# Fitting a minibinder's sheet against the helices of a DUF3310 protein

The site on this target, a DUF3310 domain-containing protein, poses a mixed chemical problem. Its helices display aliphatic and aromatic side chains right beside lysine and arginine, and an adjoining loop adds charges of both signs. Covering nonpolar surface is generally favorable, but taking water away from a charge is costly unless another polar group replaces it. The binder, a 94-residue miniprotein, meets this surface mainly with its beta strands.

Target sequence: MKYRYNEGEILKELTEYINKTYGEHYATEGFQIQDVFNHLQIAEPFCRANAIKYLYRFGDKEGKNKKDLLKALHYSILLYHFSGMDK

Starting binder sequence: SKTITVTIDGDTTGGILVVIPSPDDDDETVLATPDANGEIELIVPDDVDIVTVIHLDPNGKSSIFLFDLKDDDLDPIVIDDATDVDVTITVEDD

Co-folded model of the target and the binder:
């Protein structure tokens, strides 16, 4: 399918960003904070709050930062999962 | 660094998360217990511009408050208010 707004390449970049984040966490051999938050039933509001925070930061006085968009998208994906929408 | 004081007017038995941005990538999250006055005092870097407070009740509901410290008026953006709580922030400059 041909996408009108480069969605395919944006999804590829997001996937690479997420994979890099996972690689760094595995290398540290620690518990991921998201796993602890899920056990305490706080992962959903945490992911929602962070997704909104990074969208709020994007384009403010500091200008437009791609990493803010990547973080917001990543937290939105995690929110999708922790809210149960991926079942 | 600067000192922020988060004041919770409501039930604190469910938990309080304060999310503080870090310049190096990963946000710092503090699971906090307010004092007898409902206050949480935190020392944060001077360049911290956004603080997010998540209030949890014992039933799993949450309220989410975004504070833009760049504003003269530190009224929160209330993203979610399911827990019937008021949250305020004060900042001590210098």
């Amino acid at each position: 399918m041909k996408y009108r707004y480069n969605e395919g390449e944006i999804l590829k970049e997001l996937t690479e960003y997420i994979n890099k984040t996972y690689g760094e966490h595995y290398a540290t051999e620690g518990f991921q904070i998201q796993d602890v938050f899920n056990h305490l039933q706080i992962a959903e509001p945490f992911c929602r709050a962070n997704a909104i925070k990074y969208l709020y930061r994007f384009g403010d006085k500091e200008g437009k930062n791609k990493k803010d968009l990547l973080k917001a998208l990543h937290y939105s994906i995690l929110l999708y999962h922790f809210s149960g929408m991926d079942k | 660094s600067k000192t922020i004081t988060v004041t919770i007017d409501g039930d604190t038995t469910g938990g309080i998360l304060v999310v503080i941005p870090s310049p190096d990538d990963d946000d710092e999250t503090v699971l906090a217990t307010p004092d007898a006055n409902g206050e949480i005092e935190l020392i944060v870097p001077d360049d911290v511009d956004i603080v997010t407070v998540i209030h949890l009740d014992p039933n799993g509901k949450s309220s989410i408050f975004l504070f833009d410290l760049k504003d003269d008026d530190l009224d929160p953006i209330v993203i979610d208010d399911a827990t019937d709580v008021d949250v305020t922030i004060t900042v001590e400059d210098d």

All structures and binding effects described here are computed rather than measured, and they may be mistaken. Each design is built on, and compared with, the baseline, meaning the best design so far.

## Leu66Val

With Leu66Val, the modelled interface deteriorates sharply. In the starting design, Leu66 on binder strand 6 rests against target Lys53 and Tyr56; with valine, the binder cannot be placed reliably. Valine is still hydrophobic, but it is shorter and branches nearer the backbone, so it probably lacks the reach to cover the lysine's carbon chain and the tyrosine ring.

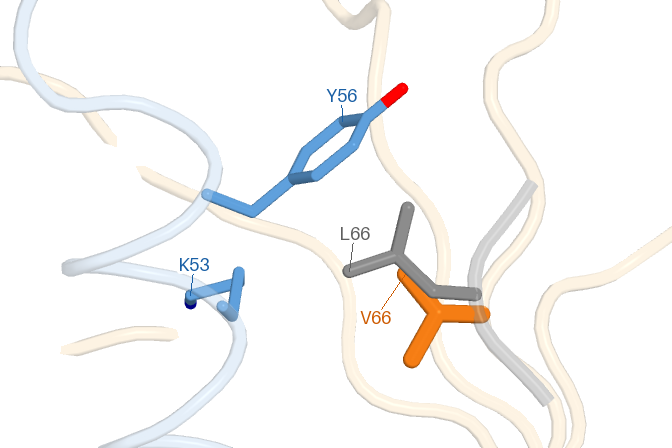
Leu66Val beside target Lys53 and Tyr56, with the old side chain in gray, the new one in orange and target residues in blue. In every panel, a dashed line is a polar contact in that particular model; only those that persist from model to model count as bonds in the text.

## Asp27Tyr + Asp68Val

Asp27Tyr + Asp68Val is computed to be highly unfavorable. Binder Asp27, on strand 3, forms a salt bridge with target Lys53 and a hydrogen bond with target Tyr54. Binder Asp68, on strand 6, lies against target Tyr56 and hydrogen-bonds to it. Replacing both carboxylates leaves no dependable model of the complex. Lost polar pairing is a plausible cause, but this design cannot divide the blame between the changes.

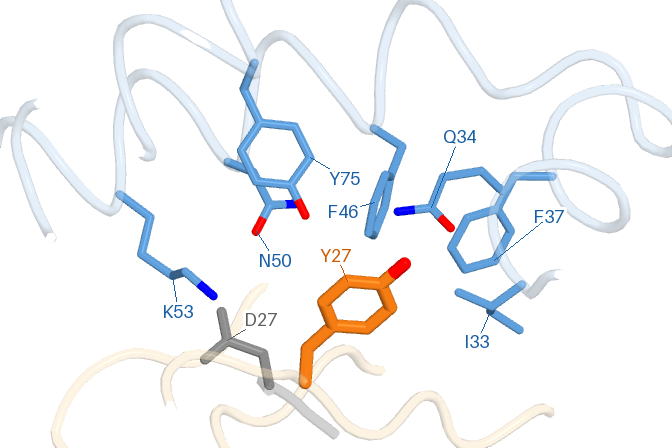
Asp27Tyr among target residues including Phe37, Phe46, Asn50 and Lys53.

## Gly15Ser

The modelled interface improves with Gly15Ser, which becomes the baseline. Gly15, on binder strand 2, has no lasting contact with the target, whereas serine just grazes target Ile42. Elsewhere, binder Ile79 gains a backbone hydrogen bond to target Arg48. So light a touch explains little by itself; serine may also steady the strand, since it allows less backbone freedom than glycine.

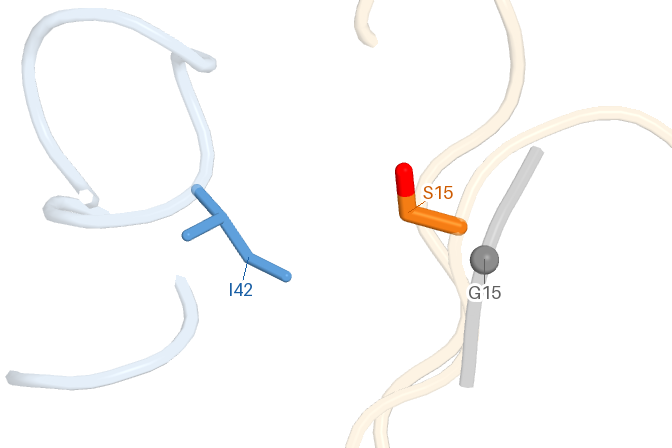
Gly15Ser next to target Ile42.

## Val19Gln + Ser62Ile

Val19Gln + Ser62Ile is inferior by the score and is not kept. On binder strand 2, glutamine preserves valine's contact with target Phe46 and adds a hydrogen bond to target Lys53. On strand 6, isoleucine sits against target Pro45, as serine does. However, binder Leu17 loses target Phe46, binder Ile54 loses target Pro45 and Ala49, and binder Asp68 approaches the like charge of target Asp60. These costs appear to outweigh the new bond, though neither change is tested alone.

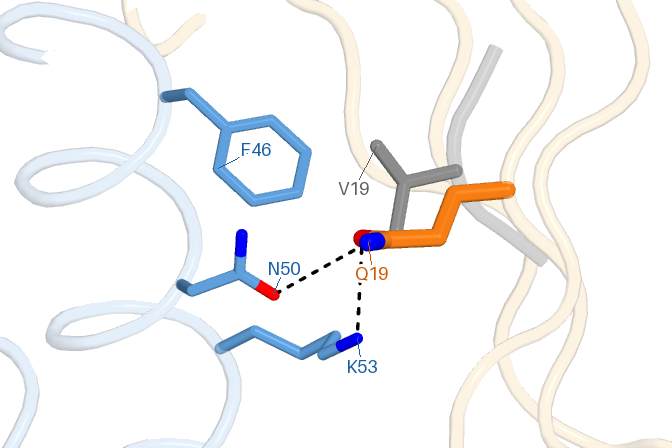
Val19Gln with target Phe46, Asn50 and Lys53.

## Asp68Thr

Asp68Thr makes the modelled interface deteriorate severely. The baseline aspartate touches and hydrogen-bonds to target Tyr56, while the threonine design has no trustworthy bound arrangement. Threonine can also form hydrogen bonds, so polarity alone seems insufficient. Its short, branched side chain may be unable to meet the tyrosine as the carboxylate does.

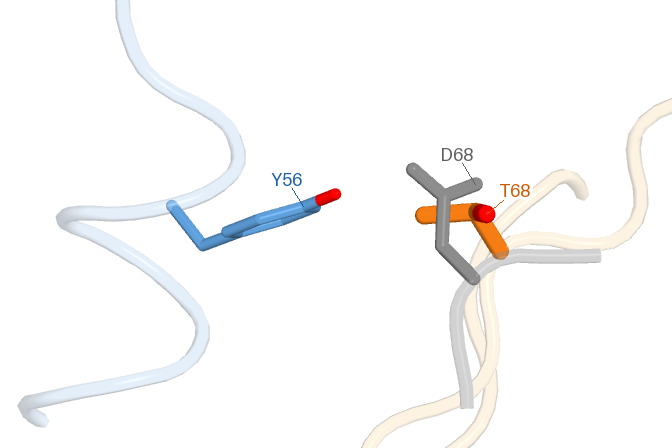
Asp68Thr beside target Tyr56.

## Pro21Gln + Ile79Tyr

By the score, Pro21Gln + Ile79Tyr is far inferior. Binder Pro21, on strand 2, has no regular target partner, while Ile79, on strand 7, leans on target Ile52 and makes the backbone hydrogen bond to target Arg48. The changed binder's position is too uncertain to read new contacts from. Tyrosine could be too bulky for its space, but the glutamine could also be responsible.

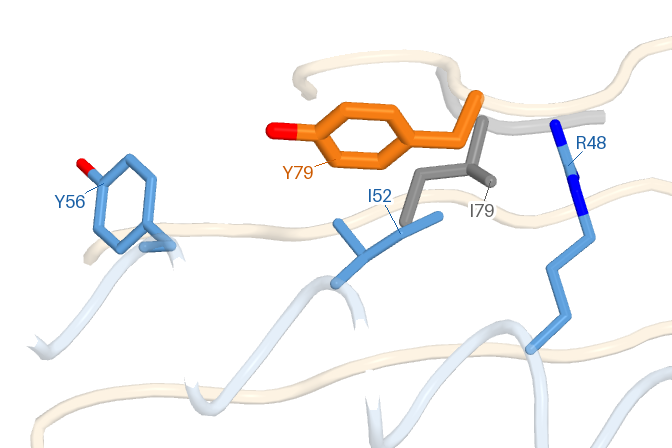
Ile79Tyr with target Arg48, Ile52 and Tyr56.

## Leu66Ser

Leu66Ser is computed to be strongly unfavorable. A small hydroxyl-bearing side chain replaces the leucine that covers target Lys53 and Tyr56, and no convincing complex emerges. Serine and valine differ in polarity but are both shorter than leucine, which suggests that this position needs nonpolar bulk extending well out from the strand.

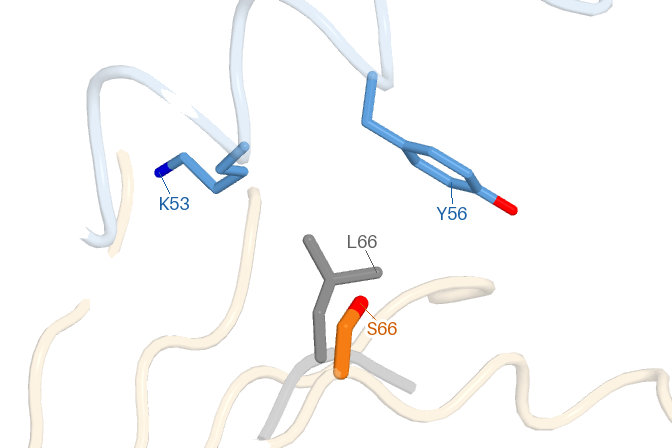
Leu66Ser beside target Lys53 and Tyr56.

## Ile64Val + Leu66Phe

Ile64Val + Leu66Phe comes out about level by the score, so the baseline stays. On binder strand 6, Ile64 touches target Pro45 and Ala49, but valine retains only Ala49. Binder Phe66 keeps target Lys53 and exchanges target Tyr56 for Ile52.

The whole binder also shifts. Its Ile20 takes over from Leu17 and Val19 against target Phe46, its Ile79 loses the backbone bond to target Arg48, and its Asp68 nears target Asp60. A large hydrophobic residue thus seems acceptable at position 66, at least alongside a smaller neighbor.

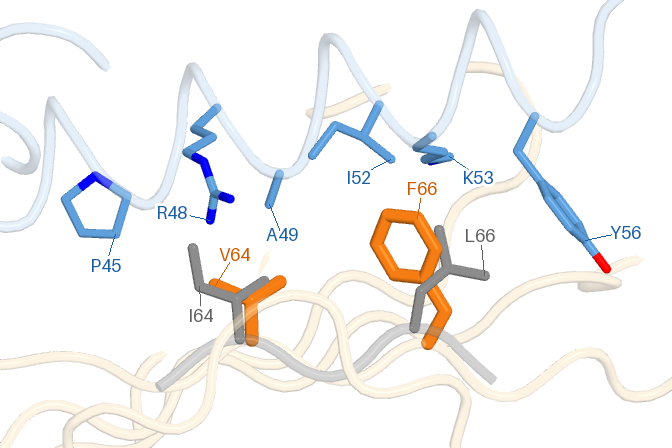
Ile64Val + Leu66Phe with target Pro45, Arg48, Ala49, Ile52, Lys53 and Tyr56.

## Ile50Asn

The modelled interface deteriorates greatly with Ile50Asn. From binder strand 5, isoleucine spans target Lys53, Tyr56 and Arg57, whereas asparagine holds no stable contact. Binder Val19 and Ile54 also lose target Phe46, and Ile54 loses target Pro45. New packing of binder Leu56 on that proline and a salt bridge from binder Asp68 to target Lys61 do not compensate. Lysine and arginine have hydrocarbon stems, which probably explains why a nonpolar residue suits this charged-looking patch.

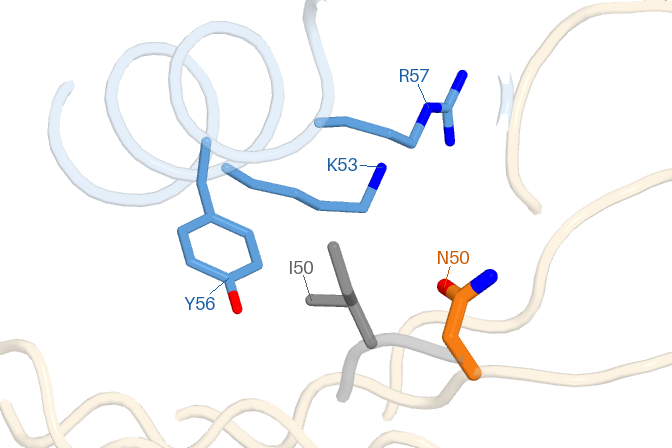
Ile50Asn with target Lys53, Tyr56 and Arg57.

## Ile50Met

Ile50Met is inferior to the baseline by the score. Methionine reaches the same target residues as isoleucine, Lys53, Tyr56 and Arg57, so the contacts do not explain the decline. Its nonpolar character may be why it costs less than asparagine, while its flexible chain may fit less snugly than branched isoleucine.

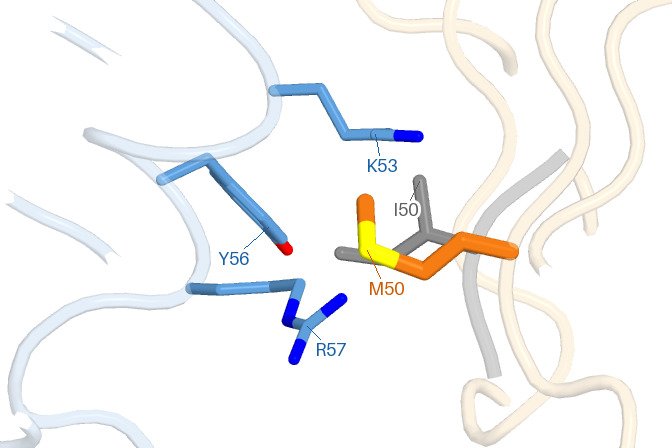
Ile50Met with target Lys53, Tyr56 and Arg57.

## Ile79Val

Ile79Val is computed to be unfavorable. Valine retains the contact with target Ile52 and the backbone bond to target Arg48, and now also rests on that arginine. Farther away, binder Asp49 gains a salt bridge to target Arg57, but binder Leu17 loses target Phe46 and binder Asp68 draws near target Asp60. This mixture offers no clear cause, although the shorter side chain may alter how the sheet sits.

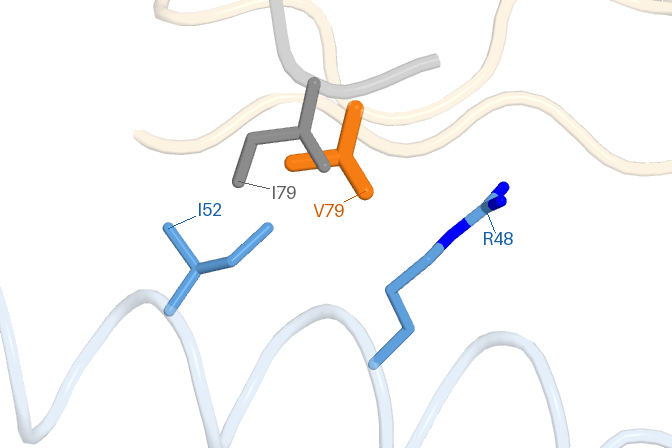
Ile79Val beside target Arg48 and Ile52.

## Pro21Ser

With Pro21Ser, the modelled interface improves greatly, and the change joins Gly15Ser in the baseline. Where proline has no consistent target contact, serine lies against target Lys53 and hydrogen-bonds to it. Binder Asp49 also forms a salt bridge with target Arg57.

The small hydroxyl plausibly gives the lysine a polar partner without crowding it. Removing proline also restores a backbone NH, which may help the strand. Glutamine would do that too, but it appears only together with Ile79Tyr, so its own effect is unknown.

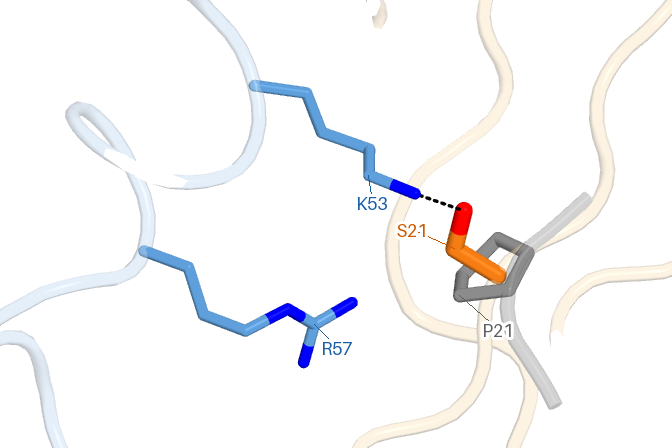
Pro21Ser with target Lys53 and Arg57.

## Leu17Val

Leu17Val leaves the modelled interface essentially unchanged, and the baseline stands. From binder strand 2, both leucine and valine contact target Ile42 and Phe46. The smaller side chain apparently has enough reach for this hydrophobic patch.

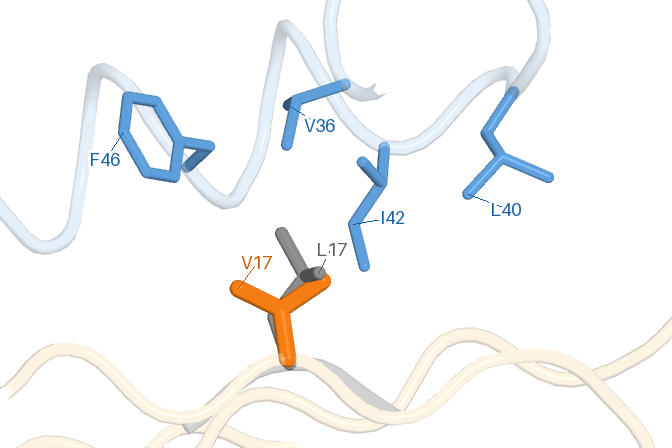
Leu17Val among target Val36, Leu40, Ile42 and Phe46.

## Lys70Asn

Lys70Asn is computed to be roughly neutral and is not carried forward. Lys70, in a binder loop, forms a salt bridge with target Asp60, while asparagine merely brushes target Lys61. The bridge seems to contribute little, as is common when water competes for both charges.

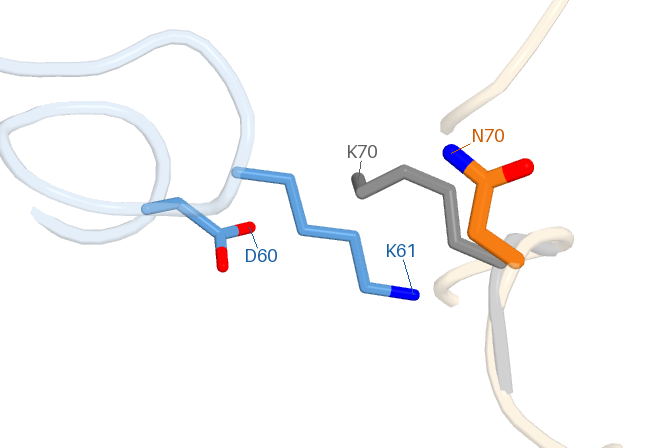
Lys70Asn beside target Asp60 and Lys61.

## Asp94Asn

By the score, Asp94Asn is about equal to the baseline, which is retained. This residue ends the binder chain, and neither side chain maintains contact with the target. Removing a charge away from the interface would be expected to matter little.

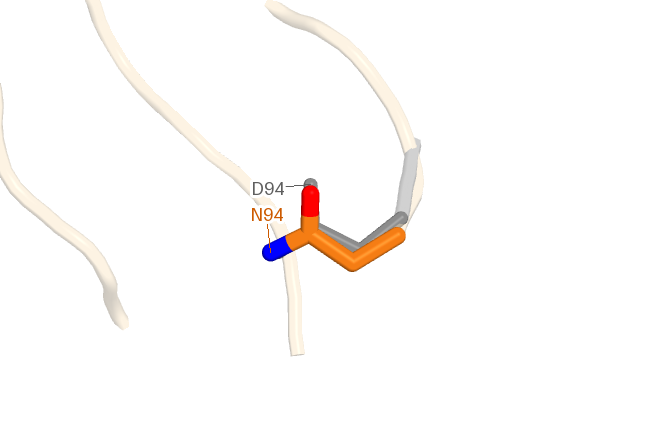
Asp94Asn, with no target residue near enough to be drawn.

## Asp68Trp

The modelled interface deteriorates with Asp68Trp. Tryptophan still lies on target Tyr56 and also reaches target Glu62, but the hydrogen bond to the tyrosine disappears. Binder Lys70 gains a salt bridge to that glutamate, while binder Leu17, Ile50 and Ile54 lose target Phe46, Tyr56 and Pro45, respectively. The large ring may preserve packing that threonine cannot, yet neither seems to reproduce aspartate's polar fit.

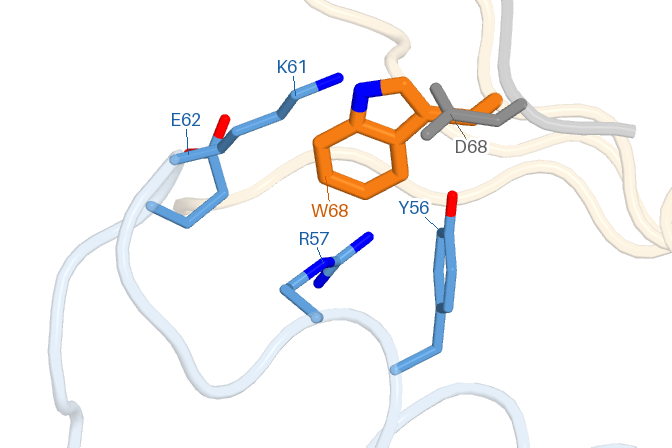
Asp68Trp with target Tyr56, Arg57, Lys61 and Glu62.

## Leu17Val + Leu56Val

Leu17Val + Leu56Val is superior by the score, and both changes enter the baseline. Binder Val17 keeps target Ile42 and Phe46. On binder strand 5, Val56 retains leucine's contacts with target Gln41 and Ile42 and adds target Pro45. Binder Ser15 now settles against target Ile42.

Valines are compact and favor strands, so they may let the sheet sit closer to the helices. Because Leu17Val alone is neutral, the gain likely depends on Leu56Val, either by itself or in combination.

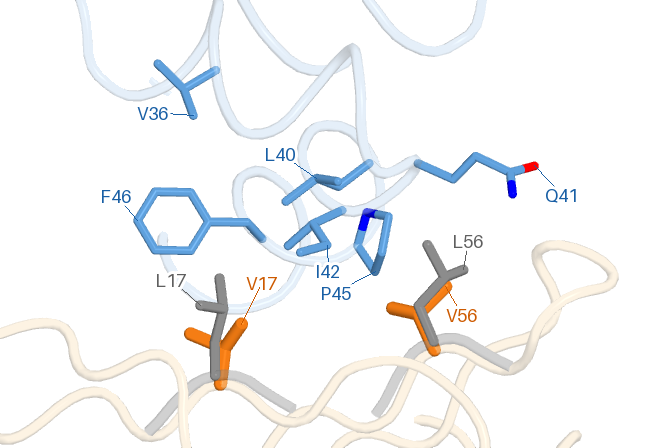
Leu17Val + Leu56Val among target residues including Gln41, Ile42, Pro45 and Phe46.

## Ile79Leu

Ile79Leu makes no appreciable difference to the score and is not adopted. Both isomers contact target Ile52, and leucine also makes the backbone hydrogen bond to target Arg48, which the current baseline lacks. Since the unfavorable valine design has that bond too, side-chain size may matter more here than the bond does.

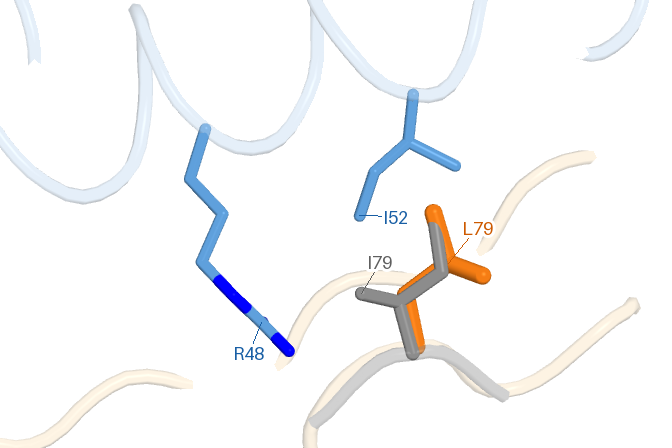
Ile79Leu beside target Arg48 and Ile52.

## What the target asks of a binder

The best design overall is Gly15Ser + Leu17Val + Pro21Ser + Leu56Val. It is far superior to the start by the score, and its interface is predicted with confidence.

Final binder sequence: SKTITVTIDGDTTGSIVVVISSPDDDDETVLATPDANGEIELIVPDDVDIVTVIHVDPNGKSSIFLFDLKDDDLDPIVIDDATDVDVTITVEDD

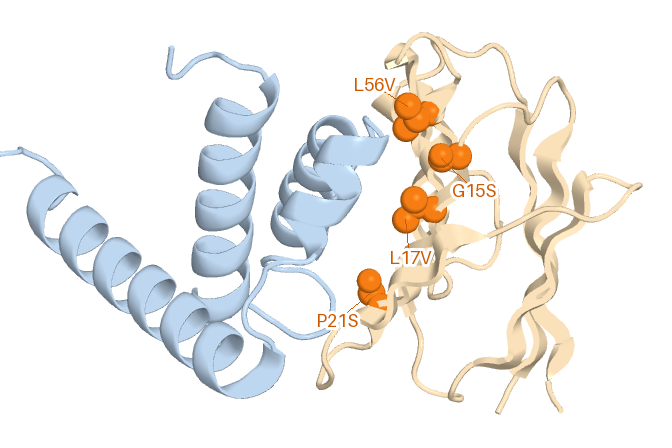
The final complex, with the target in pale blue, the binder in pale orange and side chains that differ from the start as orange spheres.

The predictions favor a binder that gives target Lys53 and Tyr56 both nonpolar cover and polar partners. Binder Ile50 and a large hydrophobic residue at 66, such as leucine, supply the cover. Binder Ser21 and Asp27 pair with the lysine, and binder Asp68 hydrogen-bonds to the tyrosine.

Over target Ile42, Pro45, Phe46 and Ala49, the favored binder surface is compact and mostly aliphatic: valines at 17, 19 and 56 and isoleucines at 54 and 64, bordered by Ser15. Target Ile52 is suited by isoleucine or leucine at binder position 79. Binder Asp49 and Asp80 form modelled salt bridges with target Arg57 and Arg48, though no design tests them directly, and the bridge from binder Lys70 appears dispensable.

In the binder, the predictions argue against shortening Leu66 or Ile79, putting a polar or more flexible residue at 50, replacing Asp68, or leaving proline at 21. They also caution against judging a change by one added hydrogen bond or salt bridge, since such gains can come with lost packing elsewhere on the sheet.